Student: The target is a sidekick-1-like protein from Boreoeutheria, possibly just one domain of it: MGALLQRRSEVHVAYMGNFKDTDQRKMVSQGQAAVLNLLPLASCPRPQVTWFREGHKIIPSNRIAITLENQLVILAATAGDAGAYYVQAVNERNGENRTSPPLHLSVAREFLGSPRGPESRTGPI

The starting binder is a nanobody: DVQLQESGGGLVQAGGSLRLSCAASGSVSSLYIMGWWRQAPGKEREFVARIDRGGKTALADSVKGRFTISIDSAENTLALQMNRLKPEDTAVYYCFAVDYRQYWGQGTQVTVSS

Here is the predicted structure of the unmutated complex.
Amino acid sequence: MGALLQRRSEVHVAYMGNFKDTDQRKMVSQGQAAVLNLLPLASCPRPQVTWFREGHKIIPSNRIAITLENQLVILAATAGDAGAYYVQAVNERNGENRTSPPLHLSVAREFLGSPRGPESRTGPI
Amino acid sequence: DVQLQESGGGLVQAGGSLRLSCAASGSVSSLYIMGWWRQAPGKEREFVARIDRGGKTALADSVKGRFTISIDSAENTLALQMNRLKPEDTAVYYCFAVDYRQYWGQGTQVTVSS
């Protein structure tokens, strides 16, 4: 029985590609959602993803969601949400990890005193 | 472009139940999150509940155990089942949705009488 049959008995090889080196910038108005997409990353199995801002791990909350597509969603963004965001992706099968290039989020001051209902925004607090 | 249309608001006695619906139309296949916020008279708007595309939910502590959020992806209809309603739940309830922008419905009034 040649090497071909022995290869069938071997486990599937875990692998992880690399993030594209992409300069990402995003601006949102204060009070709007900021949706930060995970850069494409080839991985088998799917990577475990953790979001960071300025070196601090992001913990989901009522305003901060991480989707099943590994997007970071910041609802009702404020000036305090501005900064550099990135992910660490980990292949749990083989321990490989990758850190994405940063996305620089800016939050522009919204126009005050105009909209009705939920489209109305308070200042950053 | 996404349009949101709310329904199901009304007047209900304390302890009662109400079901809000929000129909989404337009470019709905790209929506990541839908949910509800509310604004009581004279108060800041407040988060109520959200559900993501995979069915993961979050609810404000004030409504946990009483409200349930769900989505019918075949009809792109968001629902908020509100049980054991209290007078402090009185507010205008706004449906929202998110792709790369945040969309809002017009709001539906919920009034809970003593």
């Amino acid at each position: 029985m040649g090497a071909l049959l022995q290869r069938r008995s071997e486990v599937h090889v875990a692998y992880m590609g690399n993030f594209k080196d992409t300069d990402q910038r995003k601006m949102v108005s204060q009070g709007q959602a900021a949706v930060l997409n995970l850069l494409p990353l080839a991985s088998c199995p799917r990577p475990q993803v953790t979001w960071f801002r300025e070196g601090h791990k992001i913990i989901p909350s009522n305003r901060i969601a991480i989707t099943l597509e590994n997007q970071l969603v910041i609802l009702a963004a404020t000036a305090g949400d501005a900064g550099a965001y990135y992910v660490q992706a980990v292949n749990e099968r083989n321990g490989e990890n990758r850190t994405s290039p940063p996305l620089h989020l800016s939050v522009a001051r919204e126009f005050l005193g105009s909209p009705r209902g939920p489209e109305s925004r308070t200042g950053p607090i | 472009d996404v349009q949101l249309q709310e329904s199901g608001g009304g007047l209900v006695q304390a302890g009662g139940s109400l079901r809000l619906s929000c129909a989404a139309s337009g470019s709905v296949s790209s929506l990541y999150i839908m949910g509800w916020w509310r604004q009581a008279p004279g108060k800041e708007r407040e988060f109520v509940a959200r559900i993501d595309r995979g069915g993961k939910t979050a609810l404000a502590d004030s409504v946990k155990g009483r409200f349930t959020i769900s989505i019918d992806s075949a009809e792109n209809t968001l629902a908020l089942q509100m049980n054991r309603l209290k007078p402090e739940d009185t507010a205008v309830y706004y449906c929202f949705a998110v792709d790369y922008r945040q969309y809002w419905g017009q709001g539906t009034q919920v009034t809970v009488s003593s």

Where is the site?

Tutor: On target strands that include V35, I64 to T67 and V73, and on neighboring loops. Numbering runs sequentially along each chain, without an antibody scheme. All structures and binding effects here are computed, and none has been checked by experiment.

Student: What do the binder replacements D52E in CDR2 and Y100E in CDR3 do?

Tutor: The starting design has no reliable pose, so the old contacts are unknown. The pair is expected to enhance affinity greatly, and becomes the parent sequence. E52 grazes target A65 and I66, and E100 grazes target K26 and V35. A carboxylate may suit the nearby lysine, but neither replacement can take the credit alone.

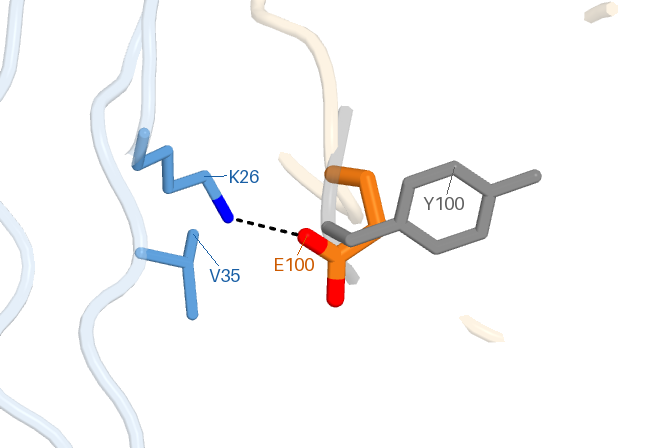
Y100E beside target K26 and V35, with the old side chain gray, the new one orange and target residues blue. Here and below, any dashes link polar atoms that lie close in one sampled model; the text goes by what most predictions agree on, which may be fewer bonds.

Student: And R50Y, in CDR2?

Tutor: R50 hydrogen-bonds to the backbone of target S61 and N62. This design is expected to be a much weaker binder, with no dependable pose. Tyrosine probably cannot reproduce arginine's flexible reach and multiple hydrogen-bond donors.

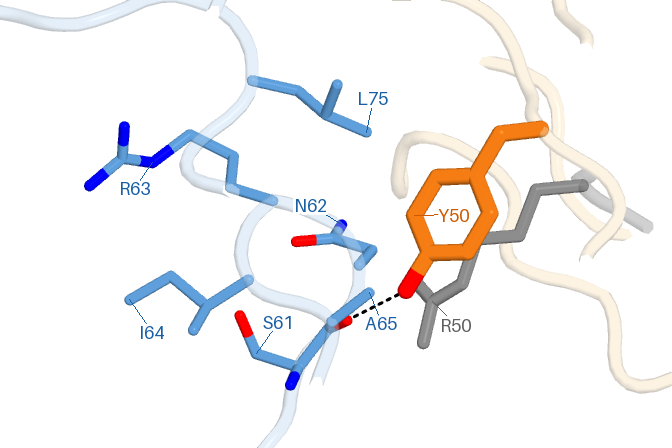
R50Y near target S61 to A65.

Student: What about I33Q, K56T and Q102E together?

Tutor: I33 in CDR1 packs against target V73, while K56 in CDR2 has no lasting contact. Q102 in CDR3 lies against target Q32 and A33, bonding to the latter's backbone. The combination is expected to reduce affinity sharply, and no clear pose emerges. A polar group against valine may be costly, though the causes cannot be separated.

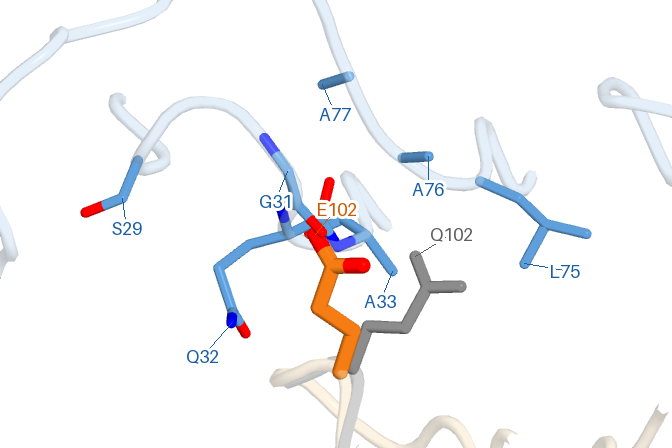
Q102E laid onto the parent's pose, near target Q32 and A33.

Student: How about F96Y with E100W?

Tutor: In CDR3, F96 rests on target L75, and E100 brushes target K26 and V35. A much weaker binder is expected, without a settled pose. Losing the acid near the lysine could matter, as could the added hydroxyl.

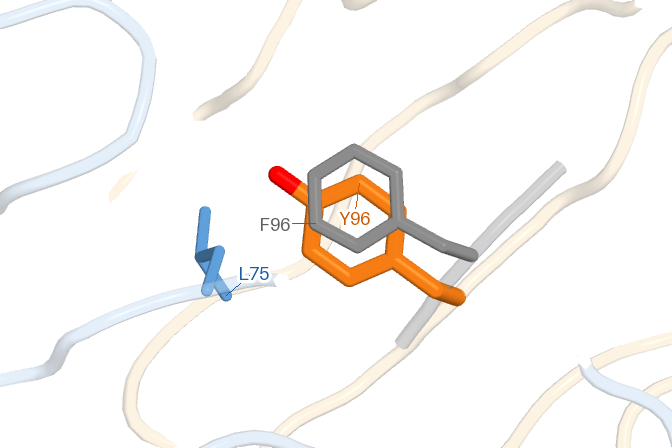
F96Y beside target L75.

Student: And F96W alone?

Tutor: This enlarges the ring on target L75. It is expected to reduce affinity greatly, leaving the pose uncertain. Tryptophan may be too bulky there.

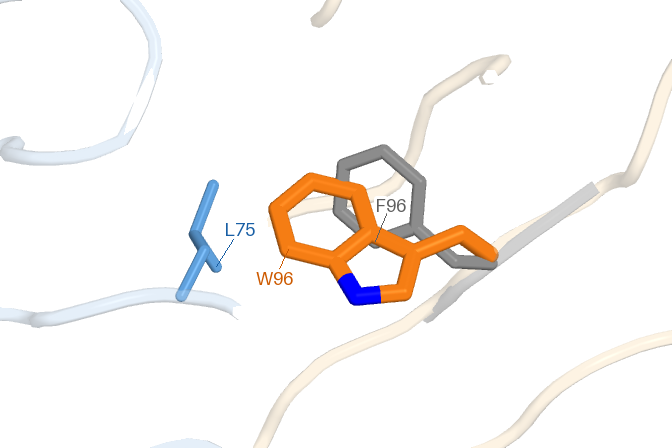
F96W laid onto the parent's pose, beside target L75.

Student: What happens with I33R and R101Y?

Tutor: I33 touches target V73, and R101 in CDR3 has no stable partner. Predicted affinity drops steeply, and no reliable pose remains. Charge against a nonpolar patch is a plausible cause, but it is not isolated.

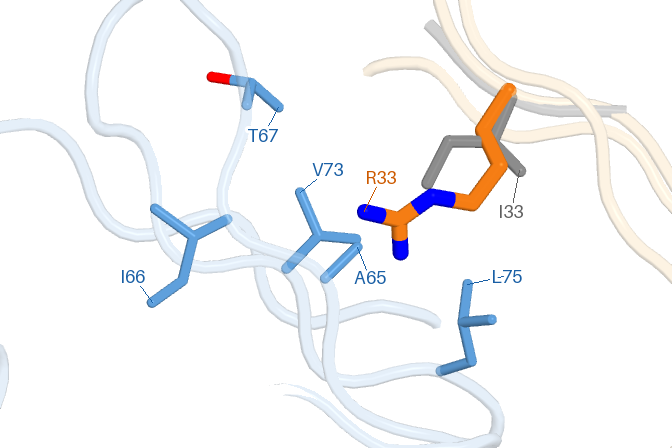
I33R laid onto the parent's pose, near target V73.

Student: And R50Q with F96H?

Tutor: R50 bonds to the target backbone at S61 and N62, and F96 covers target L75. The design is expected to bind far more weakly and lacks a convincing pose. Glutamine is shorter than arginine and histidine more polar than phenylalanine, so both contacts may suffer.

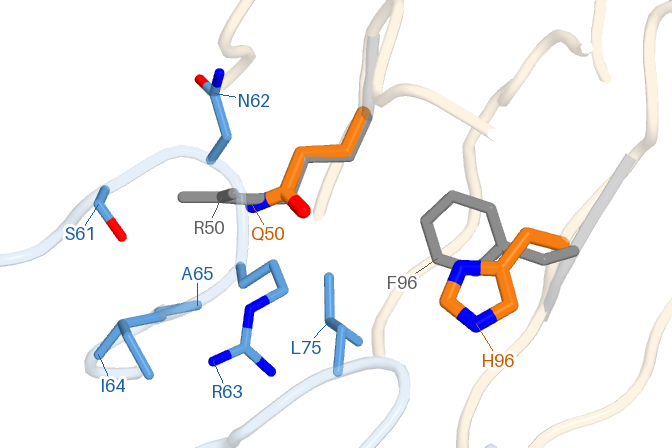
R50Q and F96H laid onto the parent's pose, near target S61, N62 and L75.

Student: What if those positions take R50Y and F96I?

Tutor: The same backbone bonds and leucine contact are involved. A weaker binder is expected, though this one has a pose. Y50 lies against target N62, R63, A65 and L75 and bonds to the I64 backbone. I96 makes no lasting contact, and binder Y32 loses its hydrogen bond to target Q71. The new packing apparently does not repay the losses.

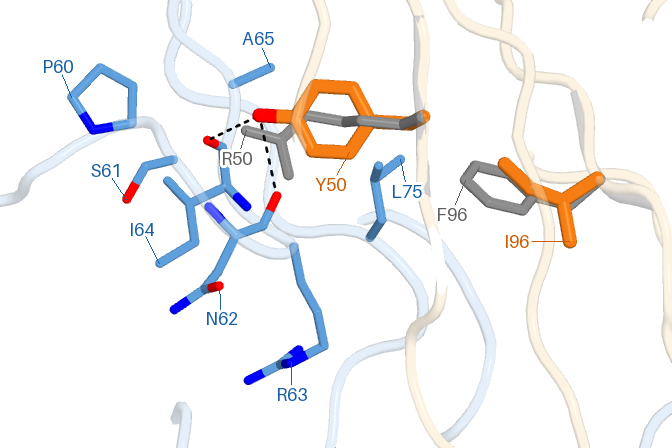
R50Y and F96I near target N62 to A65 and L75, with the old binder laid onto the new pose.

Student: What does Y32F do in CDR1?

Tutor: Y32 packs against target V35 and Q71, hydrogen-bonding to the latter. The replacement is expected to enhance affinity, and joins the parent sequence. F32 contacts target V35, T67 and V73. Without the hydroxyl, the ring probably sits better on this largely nonpolar surface.

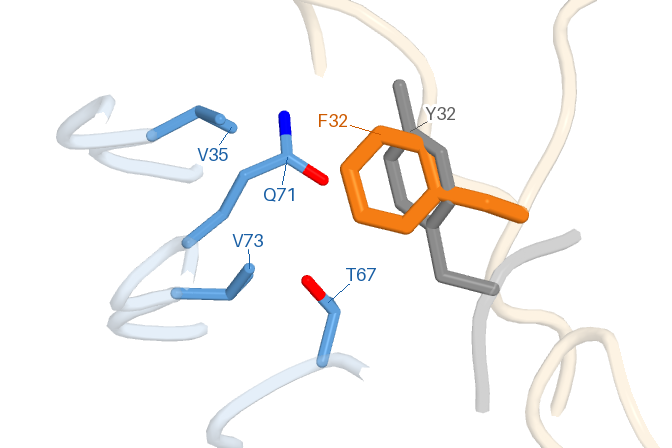
Y32F among target V35, T67, Q71 and V73.

Student: And F32L with I33K?

Tutor: F32 covers target V35, T67 and V73, and I33 also touches V73. The pair is expected to reduce affinity severely, with no trustworthy pose. A smaller side chain and a new charge may both weaken the hydrophobic contact.

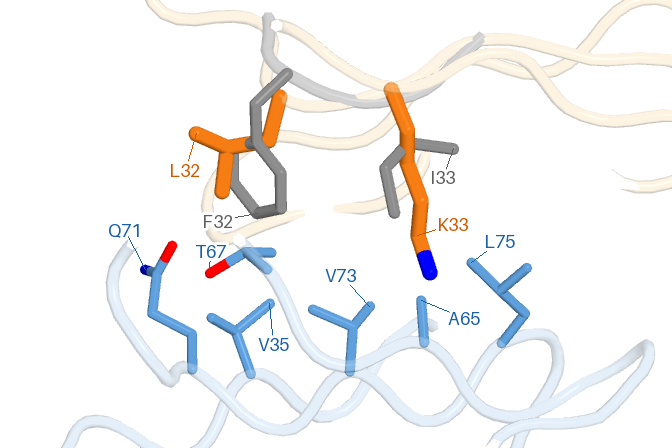
F32L and I33K laid onto the parent's pose, near target V35, T67 and V73.

Student: How about F32W with E52V?

Tutor: F32 sits on that same patch, while E52 skims target A65 and I66. This is expected to be a weaker binder. The pose shifts: W32 meets target T67, E69 and Q71, bonding to Q71, and V52 touches T67. Binder V98 gains target A33 and E100 forms a salt bridge with target K26, but framework W37 loses target R63. Moving the ring off the valines may outweigh the gains.

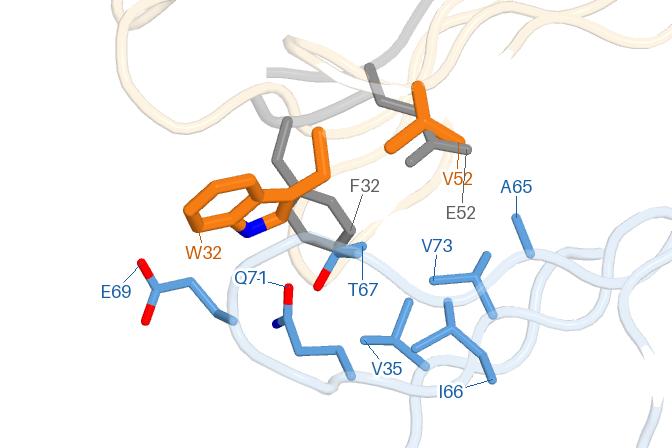
F32W and E52V near target T67, E69 and Q71.

Student: And F32T with F96Y?

Tutor: The old rings rest on the target's valine patch and L75, respectively. The combination is expected to reduce affinity. T32 only grazes target Q71, although the same V98 contact and E100 salt bridge appear. Y96 still packs against target L75, so tyrosine can fit there, and the lost ring at binder position 32 is the likelier cause.

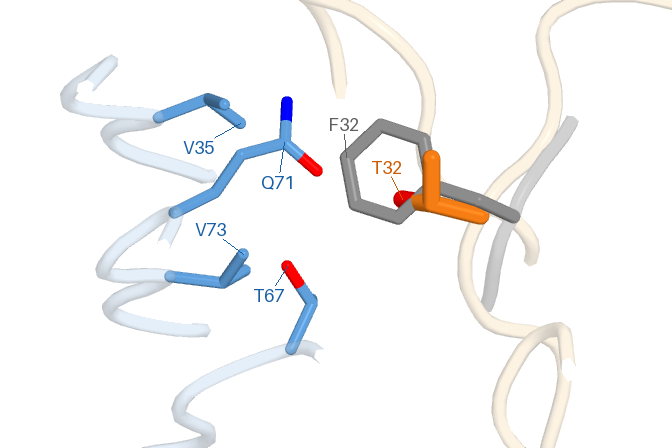
F32T near target V35, T67, Q71 and V73.

Student: What about L31F, in CDR1?

Tutor: L31 has no persistent target contact. Affinity is expected to stay about the same, so the parent sequence stands. F31 finds no partner either, which may explain the indifference. Binder F32 trades target T67 and V73 for Q71, V98 gains target A33, and R50 loses target A65.

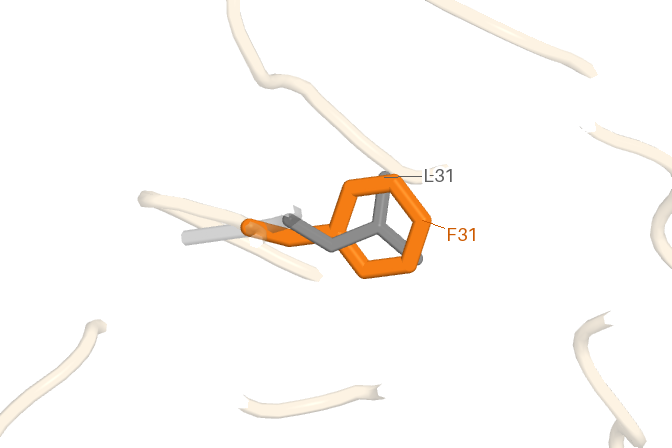
L31F, with no target residue close enough to draw.

Student: And D99Y, in CDR3?

Tutor: D99 only brushes target V35. A far weaker binder is expected. Y99 touches V35 just as lightly, while binder F32 loses its packing there. The bulky ring may disturb its neighbors, but the contacts do not fully explain so large an effect.

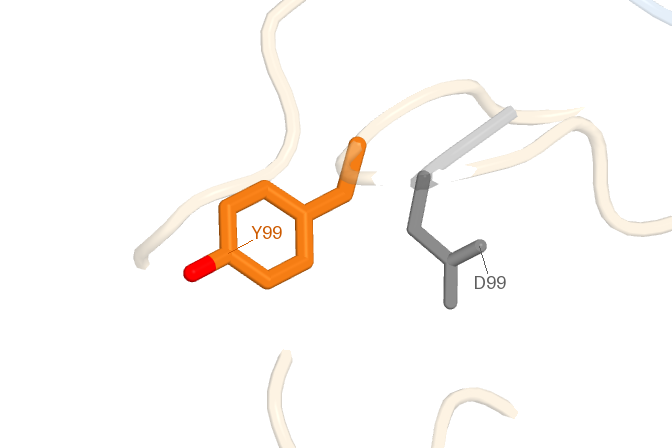
D99Y, with no target residue close enough to draw.

Student: What do L31F, R101N and Q102D do together?

Tutor: L31 has no steady partner, and R101 grazes target Q32. In this parent, Q102 packs against target Q32, A33 and L75, with hydrogen bonds involving Q32 and the A33 and A76 backbones. The design is expected to be a stronger binder, and becomes the parent sequence. The pose shifts, with F31 and N101 making no lasting contact and D102 keeping the Q32 and A33 packing and the A33 bond. Binder F32 and V98 rearrange as with L31F alone. Since that replacement was neutral, the CDR3 pair probably contributes, but the contacts do not show how.

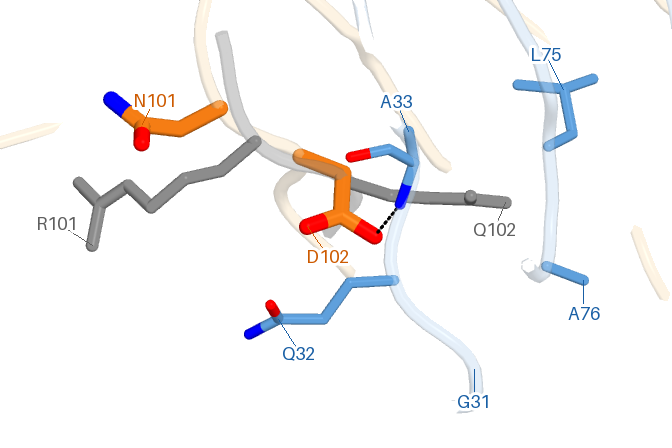
Q102D and R101N near target Q32, A33, L75 and A76.

Student: How about R50H with V98S?

Tutor: R50 now bonds to the backbone of target S61, N62 and I64 and lies against A65. V98 in CDR3 touches target A33. The pair is expected to reduce affinity greatly, and no firm pose is found. Either contact could be the costly loss.

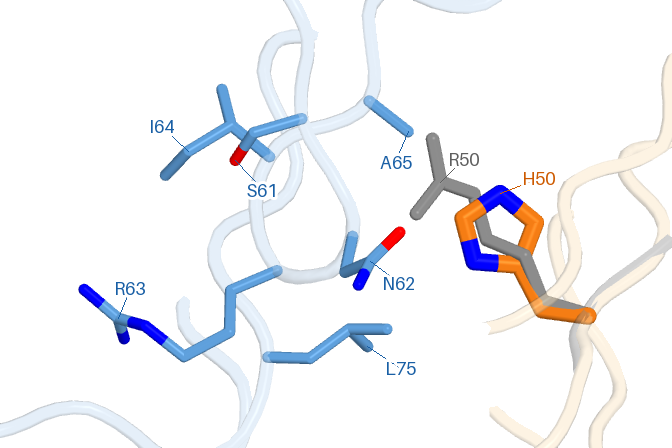
R50H laid onto the parent's pose, near target S61 to A65.

Student: And R50H alone?

Tutor: It alters the same backbone-binding arginine while keeping V98. Again a much weaker binder is expected, with no reliable pose, so R50H is sufficient for a large loss. Histidine is probably too short to bridge those backbone groups.

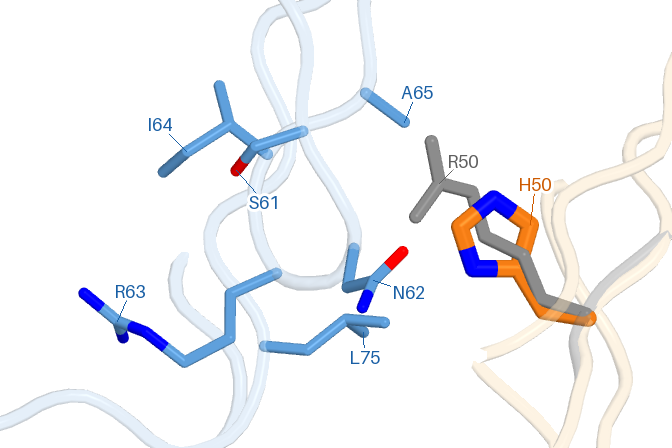
R50H alone, laid onto the parent's pose near target S61, N62 and I64.

Student: Which design is best overall?

Tutor: The one carrying L31F, Y32F, D52E, Y100E, R101N and Q102D: DVQLQESGGGLVQAGGSLRLSCAASGSVSSFFIMGWWRQAPGKEREFVARIERGGKTALADSVKGRFTISIDSAENTLALQMNRLKPEDTAVYYCFAVDENDYWGQGTQVTVSS

It is expected to be a far stronger binder than the starting design, though its modeled interface is only moderately certain.

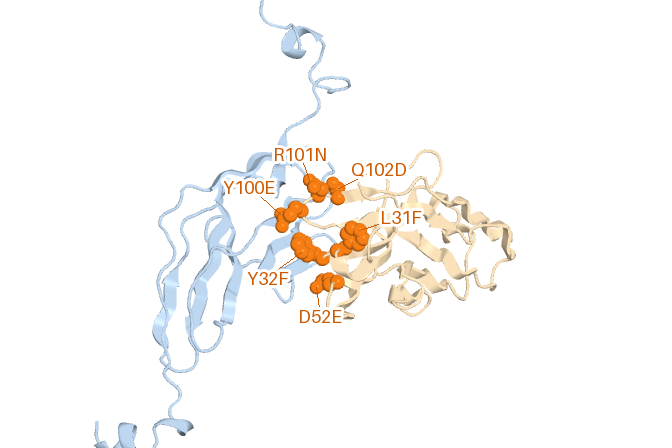
The final complex, with the target pale blue, the binder pale orange and side chains that differ from the start as orange spheres.

Student: What does this target want from a binder?

Tutor: The predictions favor arginine at binder position 50, bonding to the backbone of target S61, N62 and I64. They also favor fitted nonpolar side chains: F32 on target V35 and Q71, I33 on V73, F96 on L75 and V98 on A33. Framework W37 and F47 add packing on target A76 and N62.

Around these, binder R53 forms a salt bridge with target E69, E100 hydrogen-bonds to target N37, and D102 bonds to the target A33 backbone.

The predictions argue against replacing R50, or putting tryptophan at binder position 96 or tyrosine at 99. Resizing F32 and making position 33 polar or charged also look unfavorable, though that evidence comes only from combined replacements.